# Fitting a nanobody to Im:7150988, round by round

The target was Im:7150988, from Euteleosteomorpha, and the sequence used may be just one domain of it.

Target: CGTSYASFKKEFLETHNAYRALHHAPPLEYNDELNEAAQKWADHCLKKMTLGHSNTDDGEKIQKASFQNPNQKIRSVTFRFYLISGFHPAGHFTQVVWKSSKELGVGLATDGHTVFVVGQYREAGNNTNPGYYEKNVLPKE

Starting nanobody (numbered sequentially along the chain): QVQLVESGGGLVQAEGSLRLSCLVSGDTYGFLFIGWYRQAPGKQREFVARIEPPGEIEYADSVRGRFTISKDNSKKTLYLQMGSLQPEDTAVYYCRLFGYGQYWGQGTQVTVSS

Predicted starting complex, target first:
């Protein structure tokens, strides 16, 4: 419902910015274009029941999760999004704290059993060219 | 509006104990990232203890084993149980909440006499 999505969207940005503060990255801000694209893709993933990337040049991270029982909150099943793969170069966490990324978009789709979360980032992070990780994934405070 | 209010500071003798509280009010989806910092006279503010999702706890080396951080999510209150206090623990103690912005309380004075 609308209240649940609004609360999730606010928490998603705030959680990003908490991790970014610990890693000396400036806060992200939502971008309406990215939010729209991320939501369209989350809806697509749910409709197809498949985990896959959209056709975008922006950074994109996707989580598929399942409720274990009907009383679980969205927060409890989606929290893994921020931490997937830790410092692994292709992981979610390195994109979460990527210093040069400035803007964020998020989509959330669920049928009550399966949840898809799509995050999109501009500038895209996780660039593997030499020096990029060292400059953009800074040590924890 | 997010507001942090510390309490529980005071004067205590060396080897004594104090319990600090930080009441968090306002729209705080990020009550997941919260901790304590302190600033002694003439020194820079330093990290003391922090709770991070999904419940990980970190302590500065200088307080490990003597201080215990905890929180009560229903009361939106962060605690710091401080034991075996020494004069070098004298400082203003600040609650800090991480989120979109960074939020600090006004601080509570802890003074440990020898």
């Amino acid at each position: 419902c609308g209240t649940s999505y609004a609360s999730f969207k606010k928490e998603f940005l705030e959680t990003h910015n908490a991790y970014r503060a610990l890693h000396h990255a400036p806060p992200l801000e939502y971008n309406d274009e990215l939010n729209e694209a991320a939501q369209k893709w989350a809806d697509h993933c749910l409709k197809k029941m498949t985990l896959g990337h959209s056709n975008t040049d922006d950074g994109e991270k996707i989580q598929k999760a399942s409720f274990q029982n009907p009383n679980q909150k969205i927060r409890s099943v989606t929290f893994r999004f921020y931490l997937i793969s830790g410092f692994h170069p292709a992981g979610h966490f390195t994109q979460v704290v990527w210093k040069s990324s400035k803007e964020l978009g998020v989509g959330l789709a669920t049928d009550g059993h399966t949840v898809f979360v799509v995050g999109q980032y501009r500038e895209a992070g996780n660039n593997t060219n030499p020096g990029y990780y060292e400059k953009n994934v800074l040590p924890k405070e | 509006q997010v507001q942090l209010v510390e309490s529980g500071g005071g004067l205590v003798q060396a080897e004594g104990s104090l319990r600090l509280s930080c009441l968090v009010s306002g729209d705080t989806y990020g009550f997941l990232f919260i901790g304590w910092y302190r600033q002694a006279p003439g020194k820079q503010r330093e990290f003391v203890a922090r709770i991070e999702p999904p419940g990980e706890i970190e302590y500065a080396d200088s307080v490990r084993g003597r201080f215990t951080i905890s929180k009560d999510n229903s009361k939106k209150t962060l605690y710091l149980q401080m034991g075996s206090l020494q004069p070098e623990d004298t400082a203003v103690y600040y609650c800090r909440l991480f989120g979109y912005g960074q939020y600090w309380g006004q601080g509570t004075q802890v003074t440990v006499s020898s």

Every structure and outcome here was computed rather than measured, with each effect judged by comparing predicted interfaces.

## Round 1: Y29G, E52R, P53G

Replacing Tyr29 in CDR1 along with Glu52 and Pro53 in CDR2 weakened the modelled interaction, and the starting design remained the parent. The variant could not be placed reliably on the target.

In the parent, Tyr29 had hydrogen-bonded to the target's Ser7 and lain against its Lys10 and Glu11. Binder Glu52 had formed a salt bridge with target Lys140, and binder Pro53 had rested on target Phe79. Glycine offers no side chain for such contacts, and arginine reversed the charge facing Lys140. Any of these changes could have contributed.

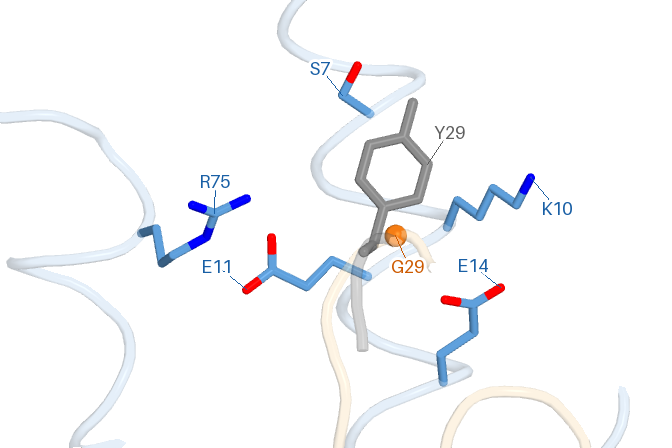
Y29G, with the variant laid onto the parent's pose, showing the old side chain in gray, the new residue in orange and target Ser7, Lys10, Glu11, Glu14 and Arg75 in blue. Each close-up shows one of several predicted models, with close polar atoms joined by dashes; the text counts only contacts that most of the models share.

## Round 2: G99T

With G99T in CDR3, the modelled interaction stayed about the same, so the parent was kept. Gly99 had only grazed the target's Glu14, Asn17 and Ala18, and threonine merely brushed Glu14 and Ala18. Nearby, binder Phe98 gained contact with target Glu141, while binder Tyr100 lost target Leu13. There seemed to be room for a small side chain, but little for it to do.

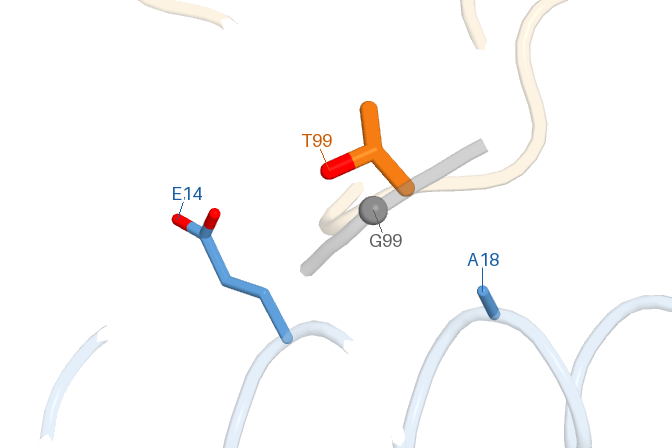
G99T beside the target's Glu14 and Ala18.

## Round 3: F31Y, F33I, Q102P

Two CDR1 replacements, F31Y and F33I, together with Q102P in CDR3, made the modelled interaction much stronger. This variant became the parent.

Binder Ile33 covered the same target residues as phenylalanine had: Ala18, Tyr19 and Leu22, a largely hydrophobic stretch of helix. Position 31 made no lasting contact before or after, and Pro102 gave up the glutamine's faint touch on target Ala21.

The gains appeared elsewhere. Binder Arg50 hydrogen-bonded to the backbone of target Glu141, binder Phe98 leaned against that same glutamate, and binder Tyr100 reached target Pro27. The smaller isoleucine may have let the surfaces settle together, or proline may have stiffened CDR3, but no replacement could be credited alone.

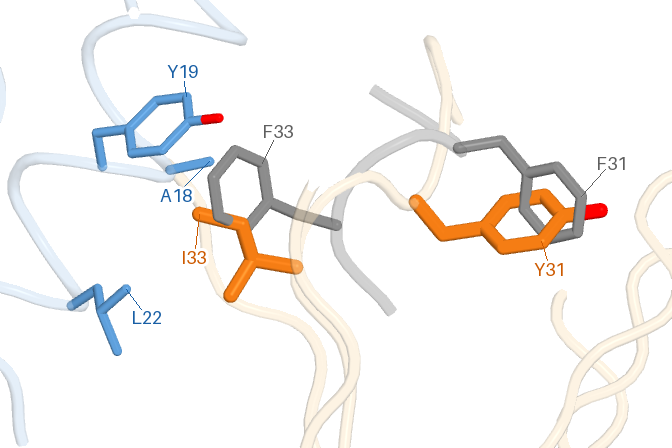
F33I and F31Y, shown with the target's Ala18, Tyr19 and Leu22.

## Round 4: Y29W, I33Y, P53G

The combination of Y29W, I33Y and P53G left the modelled interaction far weaker and was discarded. No dependable binding arrangement emerged.

In the parent, Tyr29 had lain along the target's Lys10, Glu11 and Glu14, Ile33 had covered the hydrophobic patch, and Pro53 had touched target Tyr19. Larger rings at 29 and 33 may have crowded the helix, while glycine probably loosened CDR2. Their separate effects were unknown.

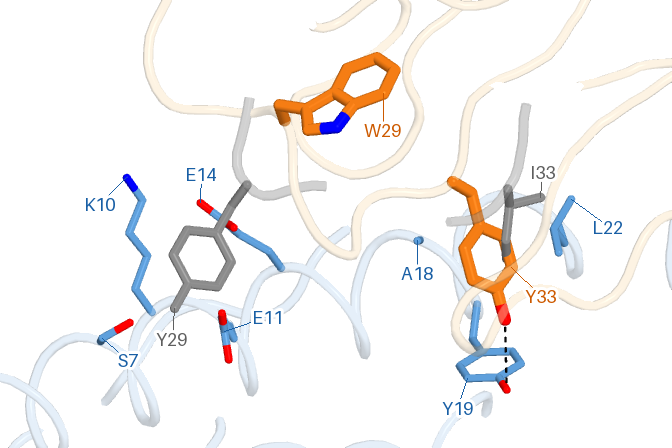
I33Y and Y29W, with target residues including Lys10, Glu11, Glu14, Ala18, Tyr19 and Leu22.

## Round 5: Y100R

A single CDR3 replacement, Y100R, strengthened the modelled interaction and was carried forward. Tyr100 had rested against Pro27 in a target loop. Arginine kept that contact and added a salt bridge to the target's Glu29. It appeared well suited to this spot, with a long stem to lie against a proline ring and a positive tip to meet the acid beyond.

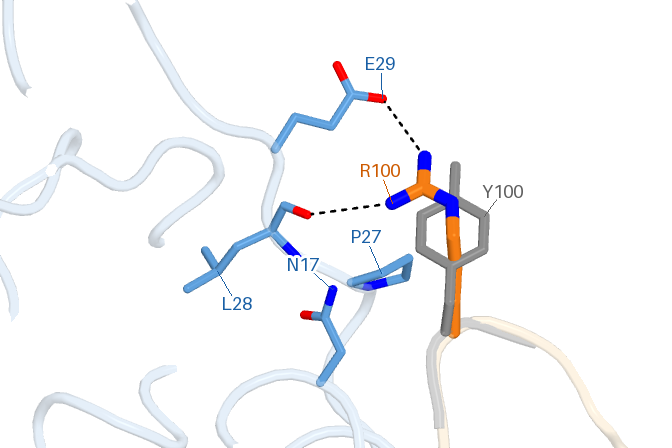
Y100R beside the target's Asn17, Pro27, Leu28 and Glu29.

## Round 6: R50L

The modelled interaction got weaker with R50L in CDR2, and the parent kept its arginine. Arg50 had touched the target's Leu22 while sitting near its Lys140, another positive charge. Leucine preserved the Leu22 contact and removed that potential repulsion, which might have been expected to help.

However, leucine cannot make the side-chain hydrogen bonds available to arginine, a possible cost so near the target's Glu141. Farther away, binder Asp27 lost its salt bridge to target Lys10, while the backbone of binder Tyr31 gained a hydrogen bond to target Thr15. These shifts did not point to one clear cause.

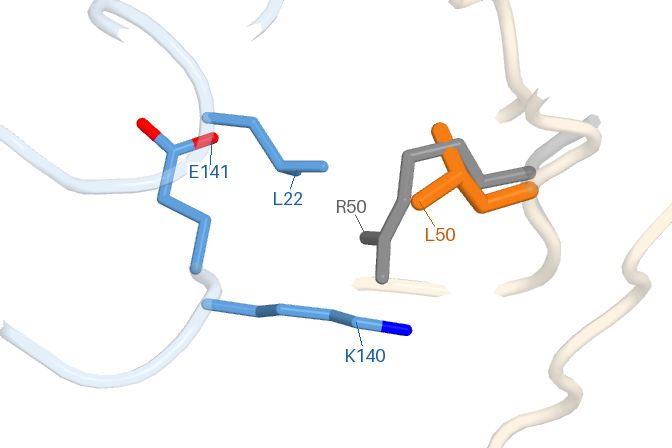
R50L with the target's Leu22, Lys140 and Glu141.

## Round 7: T28L, R50T, R96H

Making T28L, R50T and R96H together weakened the modelled interaction sharply, so the parent stood. The prediction gave no trustworthy placement for this variant.

Thr28 in CDR1 had only skimmed target Glu14, but the binder's arginines had been more involved: Arg50 against target Leu22, and Arg96 of CDR3 in a salt bridge with target Glu141. Threonine is much shorter than arginine, and histidine is mostly uncharged at neutral pH. Losing reach and positive charge near the target's C-terminal glutamate was a plausible explanation.

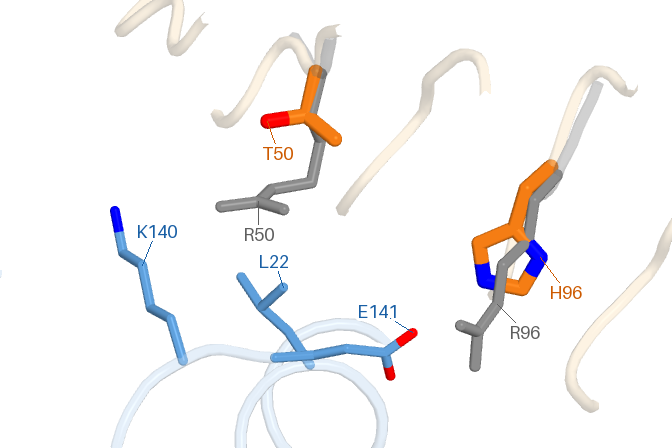
R50T and R96H, with the variant laid onto the parent's pose near target Leu22, Lys140 and Glu141.

## Round 8: G30D, Y31I, P53G

G30D, Y31I and P53G had little net effect on the modelled interaction and were not kept. The binder's new Asp30 formed a salt bridge with target Arg75, whereas glycine had only brushed target Glu11. Next door, Ile31 lost the contact that the tyrosine had made with Arg75.

Binder Gly53 gave up the proline's contact with target Phe79 and its backbone hydrogen bond to target Tyr19. Binder Leu32 and Pro54 met Phe79 instead, and binder Glu52 settled against target Lys140. Gains and losses apparently cancelled. The result also showed that P53G, present in rounds 1 and 4, could be tolerated in other company.

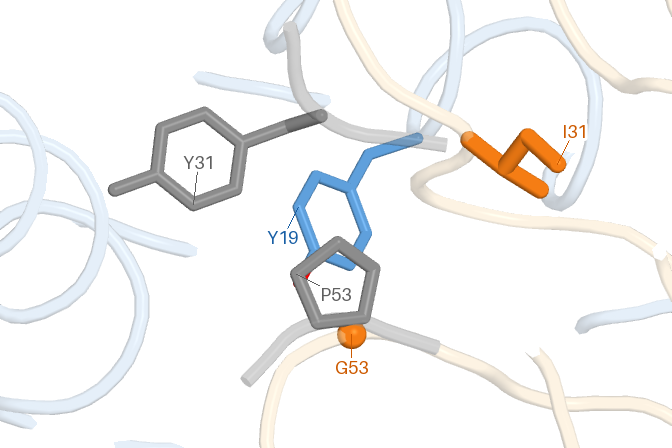
Y31I and P53G with target Tyr19, the old binder laid onto the new pose.

## Round 9: Y31T

Y31T left the modelled interaction essentially unchanged, and the parent stayed. Binder Tyr31 had leaned on target Arg75. The shorter threonine sat against target Thr15 instead and hydrogen-bonded to it through the backbone, while binder Asp27 lost its salt bridge to target Lys10. An aromatic ring did not seem essential at position 31.

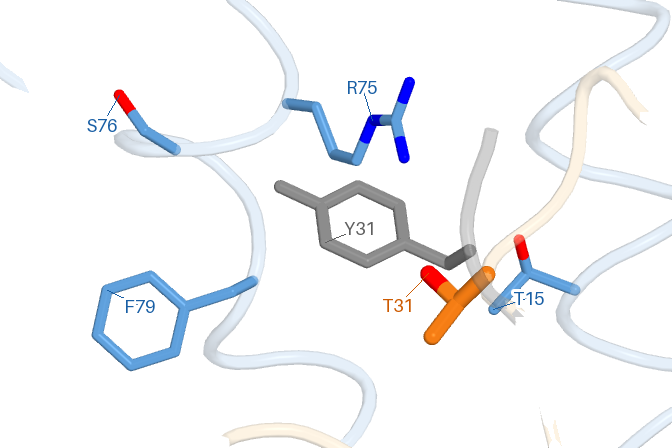
Y31T with the target's Thr15, Arg75, Ser76 and Phe79.

## Round 10: Y29D, Y31S, I33F

A much weaker modelled interaction followed the CDR1 replacements Y29D, Y31S and I33F, which were dropped. The variant's position on the target was too uncertain to read contacts from.

Binder Tyr29 had lain against target Glu14 and formed a backbone hydrogen bond with it, so aspartate brought negative charge toward an acidic surface. Serine removed the ring that had touched target Arg75. Phenylalanine at 33 may have fitted the hydrophobic patch less well than isoleucine, though it had occupied that patch in the starting design and could not take the blame alone.

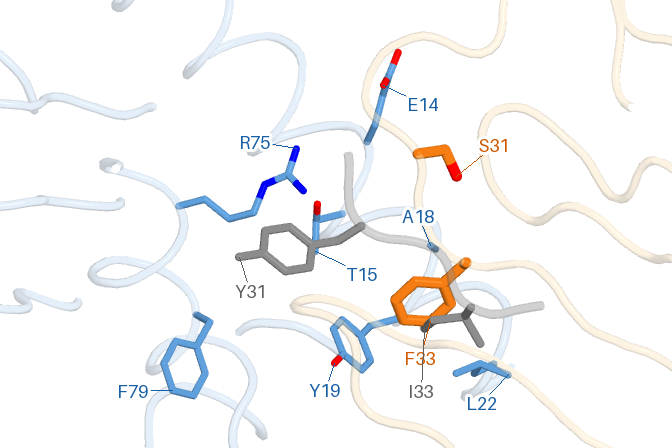
I33F and Y31S, with target residues including Ala18, Tyr19, Leu22 and Arg75.

## Round 11: G30N

The modelled interaction held steady with G30N, which was not adopted. Binder Gly30 had grazed target Glu11, and asparagine reached Glu11, Glu14 and Thr15 just as lightly. Binder Pro53 also picked up contact with target Tyr19. The new amide found no hydrogen-bonding partner on the target, which may explain why it added so little.

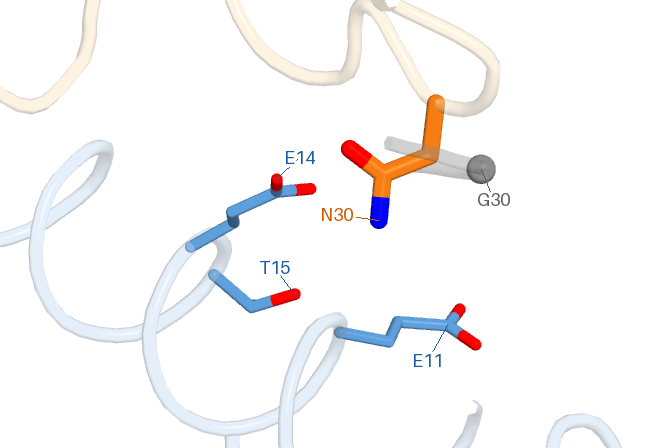
G30N near the target's Glu11, Glu14 and Thr15.

## Round 12: R100I

Swapping in isoleucine with R100I made the modelled interaction weaker, so Arg100 remained. The binder lost both its contact with target Pro27 and its salt bridge to target Glu29, and the isoleucine lay against target Asn17 instead. Tyrosine had reached the proline without pairing with the acid, and isoleucine did neither. Taken together, the variants suggested that this position rewarded both length and positive charge.

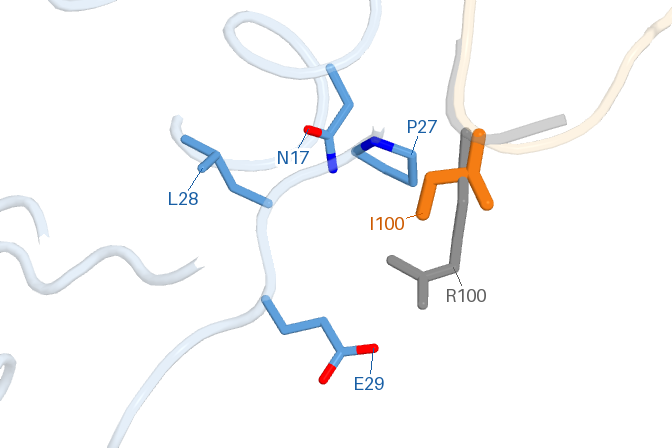
R100I with the target's Asn17, Pro27, Leu28 and Glu29.

## Round 13: Y29M, Y31F, F98Y

With Y29M, Y31F and F98Y, the modelled interaction was about as strong as before, and the parent was retained. Binder Met29 preserved the backbone hydrogen bond to target Glu14 and lay along target Lys10, Glu11 and Glu14. Binder Phe31 lost touch with target Arg75.

In CDR3, Tyr98 kept the phenylalanine's contacts with the target's Ala18, Ala21, Leu22 and Glu141, and added a hydrogen bond to Glu141. These conservative replacements largely preserved the interface, but the extra bond brought no net gain in this combination.

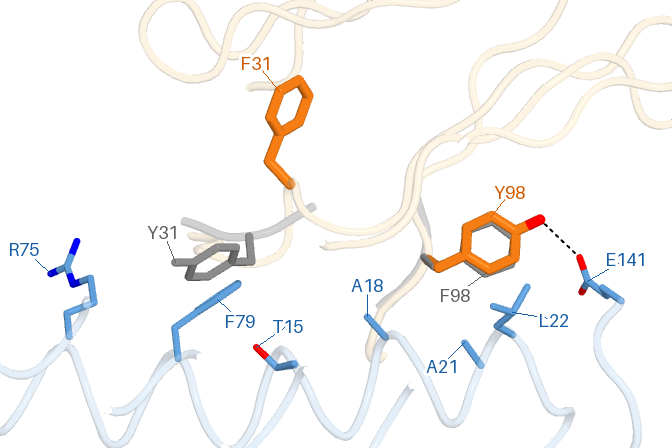
F98Y and Y31F, with target residues including Ala18, Ala21, Leu22, Arg75 and Glu141.

## Round 14: G30R, L32A, P54Y

G30R and L32A in CDR1, joined by P54Y in CDR2, produced a stronger modelled interaction and a new parent.

Binder Pro54 had made no consistent contact. Tyrosine there nestled among the target's Glu11, Arg75, Phe79 and Tyr82 and hydrogen-bonded to Glu11, its ring and hydroxyl suiting a site that is both aromatic and polar. Binder Ala32 only brushed target Ala18, and binder Arg30 sat near the similarly charged target Arg75.

Other contacts rearranged. Binder Glu52 traded its salt bridge with target Lys140 for contact and a hydrogen bond with target Tyr19. Binder Tyr31 took over from Tyr29 against target Glu14, and binder Asp27 lost its salt bridge to target Lys10. Tyr54 looked the likeliest source of the gain, but it was never tested alone.

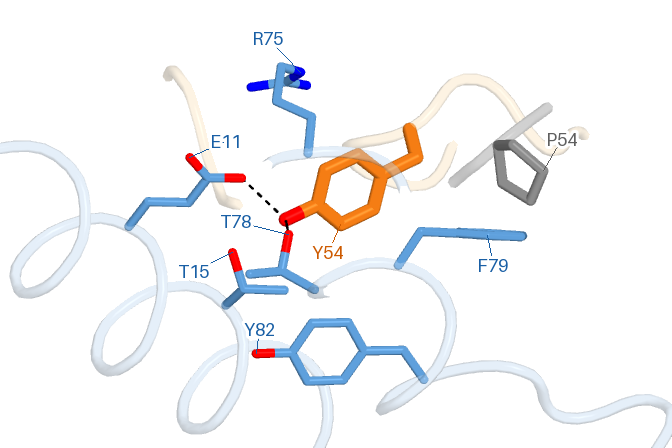
P54Y with the target's Glu11, Thr15, Arg75, Thr78, Phe79 and Tyr82.

## Round 15: I33P, E52D, F98L

After I33P, E52D and F98L, the modelled interaction became far weaker, and the parent was kept. No convincing complex was predicted.

All three binder positions had touched the same target helix: Ile33 at Ala18, Tyr19 and Leu22, Glu52 at Tyr19, and Phe98 at Ala21 and Leu22. Proline may have distorted the backbone, aspartate may have fallen short of the hydrogen bond to Tyr19, and leucine offered less surface than the ring. Their individual costs could not be separated.

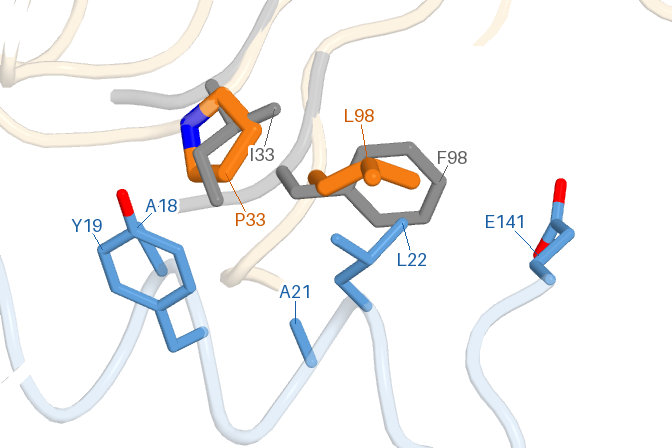
F98L and I33P, with the variant laid onto the parent's pose beside target Ala18, Tyr19, Ala21, Leu22 and Glu141.

## What the predictions favor

The best design came from round 14 and carried G30R, F31Y, L32A, F33I, P54Y, Y100R and Q102P. Its interface was confidently predicted, and its modelled interaction was much stronger than the starting nanobody's.

Final nanobody: QVQLVESGGGLVQAEGSLRLSCLVSGDTYRYAIIGWYRQAPGKQREFVARIEPYGEIEYADSVRGRFTISKDNSKKTLYLQMGSLQPEDTAVYYCRLFGRGPYWGQGTQVTVSS

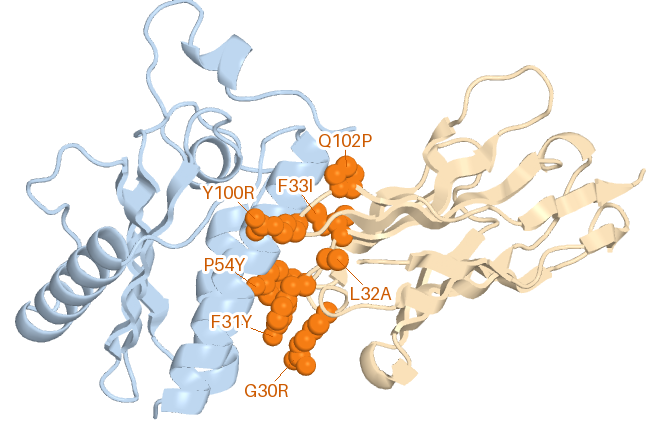
The whole final complex, with the target in pale blue, the binder in pale orange and side chains that differ from the start as orange spheres.

The predictions favor hydrophobic cover over the target's Ala18, Tyr19, Ala21 and Leu22, supplied by isoleucine at binder position 33 and an aromatic ring at 98. Beside that patch, they favor a binder glutamate at 52 that can hydrogen-bond to target Tyr19, and a tyrosine at 54 spanning target Glu11, Arg75, Phe79 and Tyr82, although these positions were only changed in groups.

Around the edges, they favor long, charged side chains. The clearest case is binder Arg100, reaching past target Pro27 to Glu29. Target Glu141 is held by the binder's Arg96, Arg50 and framework Tyr37, while target Lys140 pairs with binder Glu58. Binder positions 30, 31 and 99 appear more forgiving.

The predictions argue against replacing Arg50 or Arg100 with a shorter hydrophobic residue, even when that removes an apparent charge repulsion. More tentatively, they discourage bulky rings or proline at binder position 33, an acid at 29, and shortening several contacting side chains at once.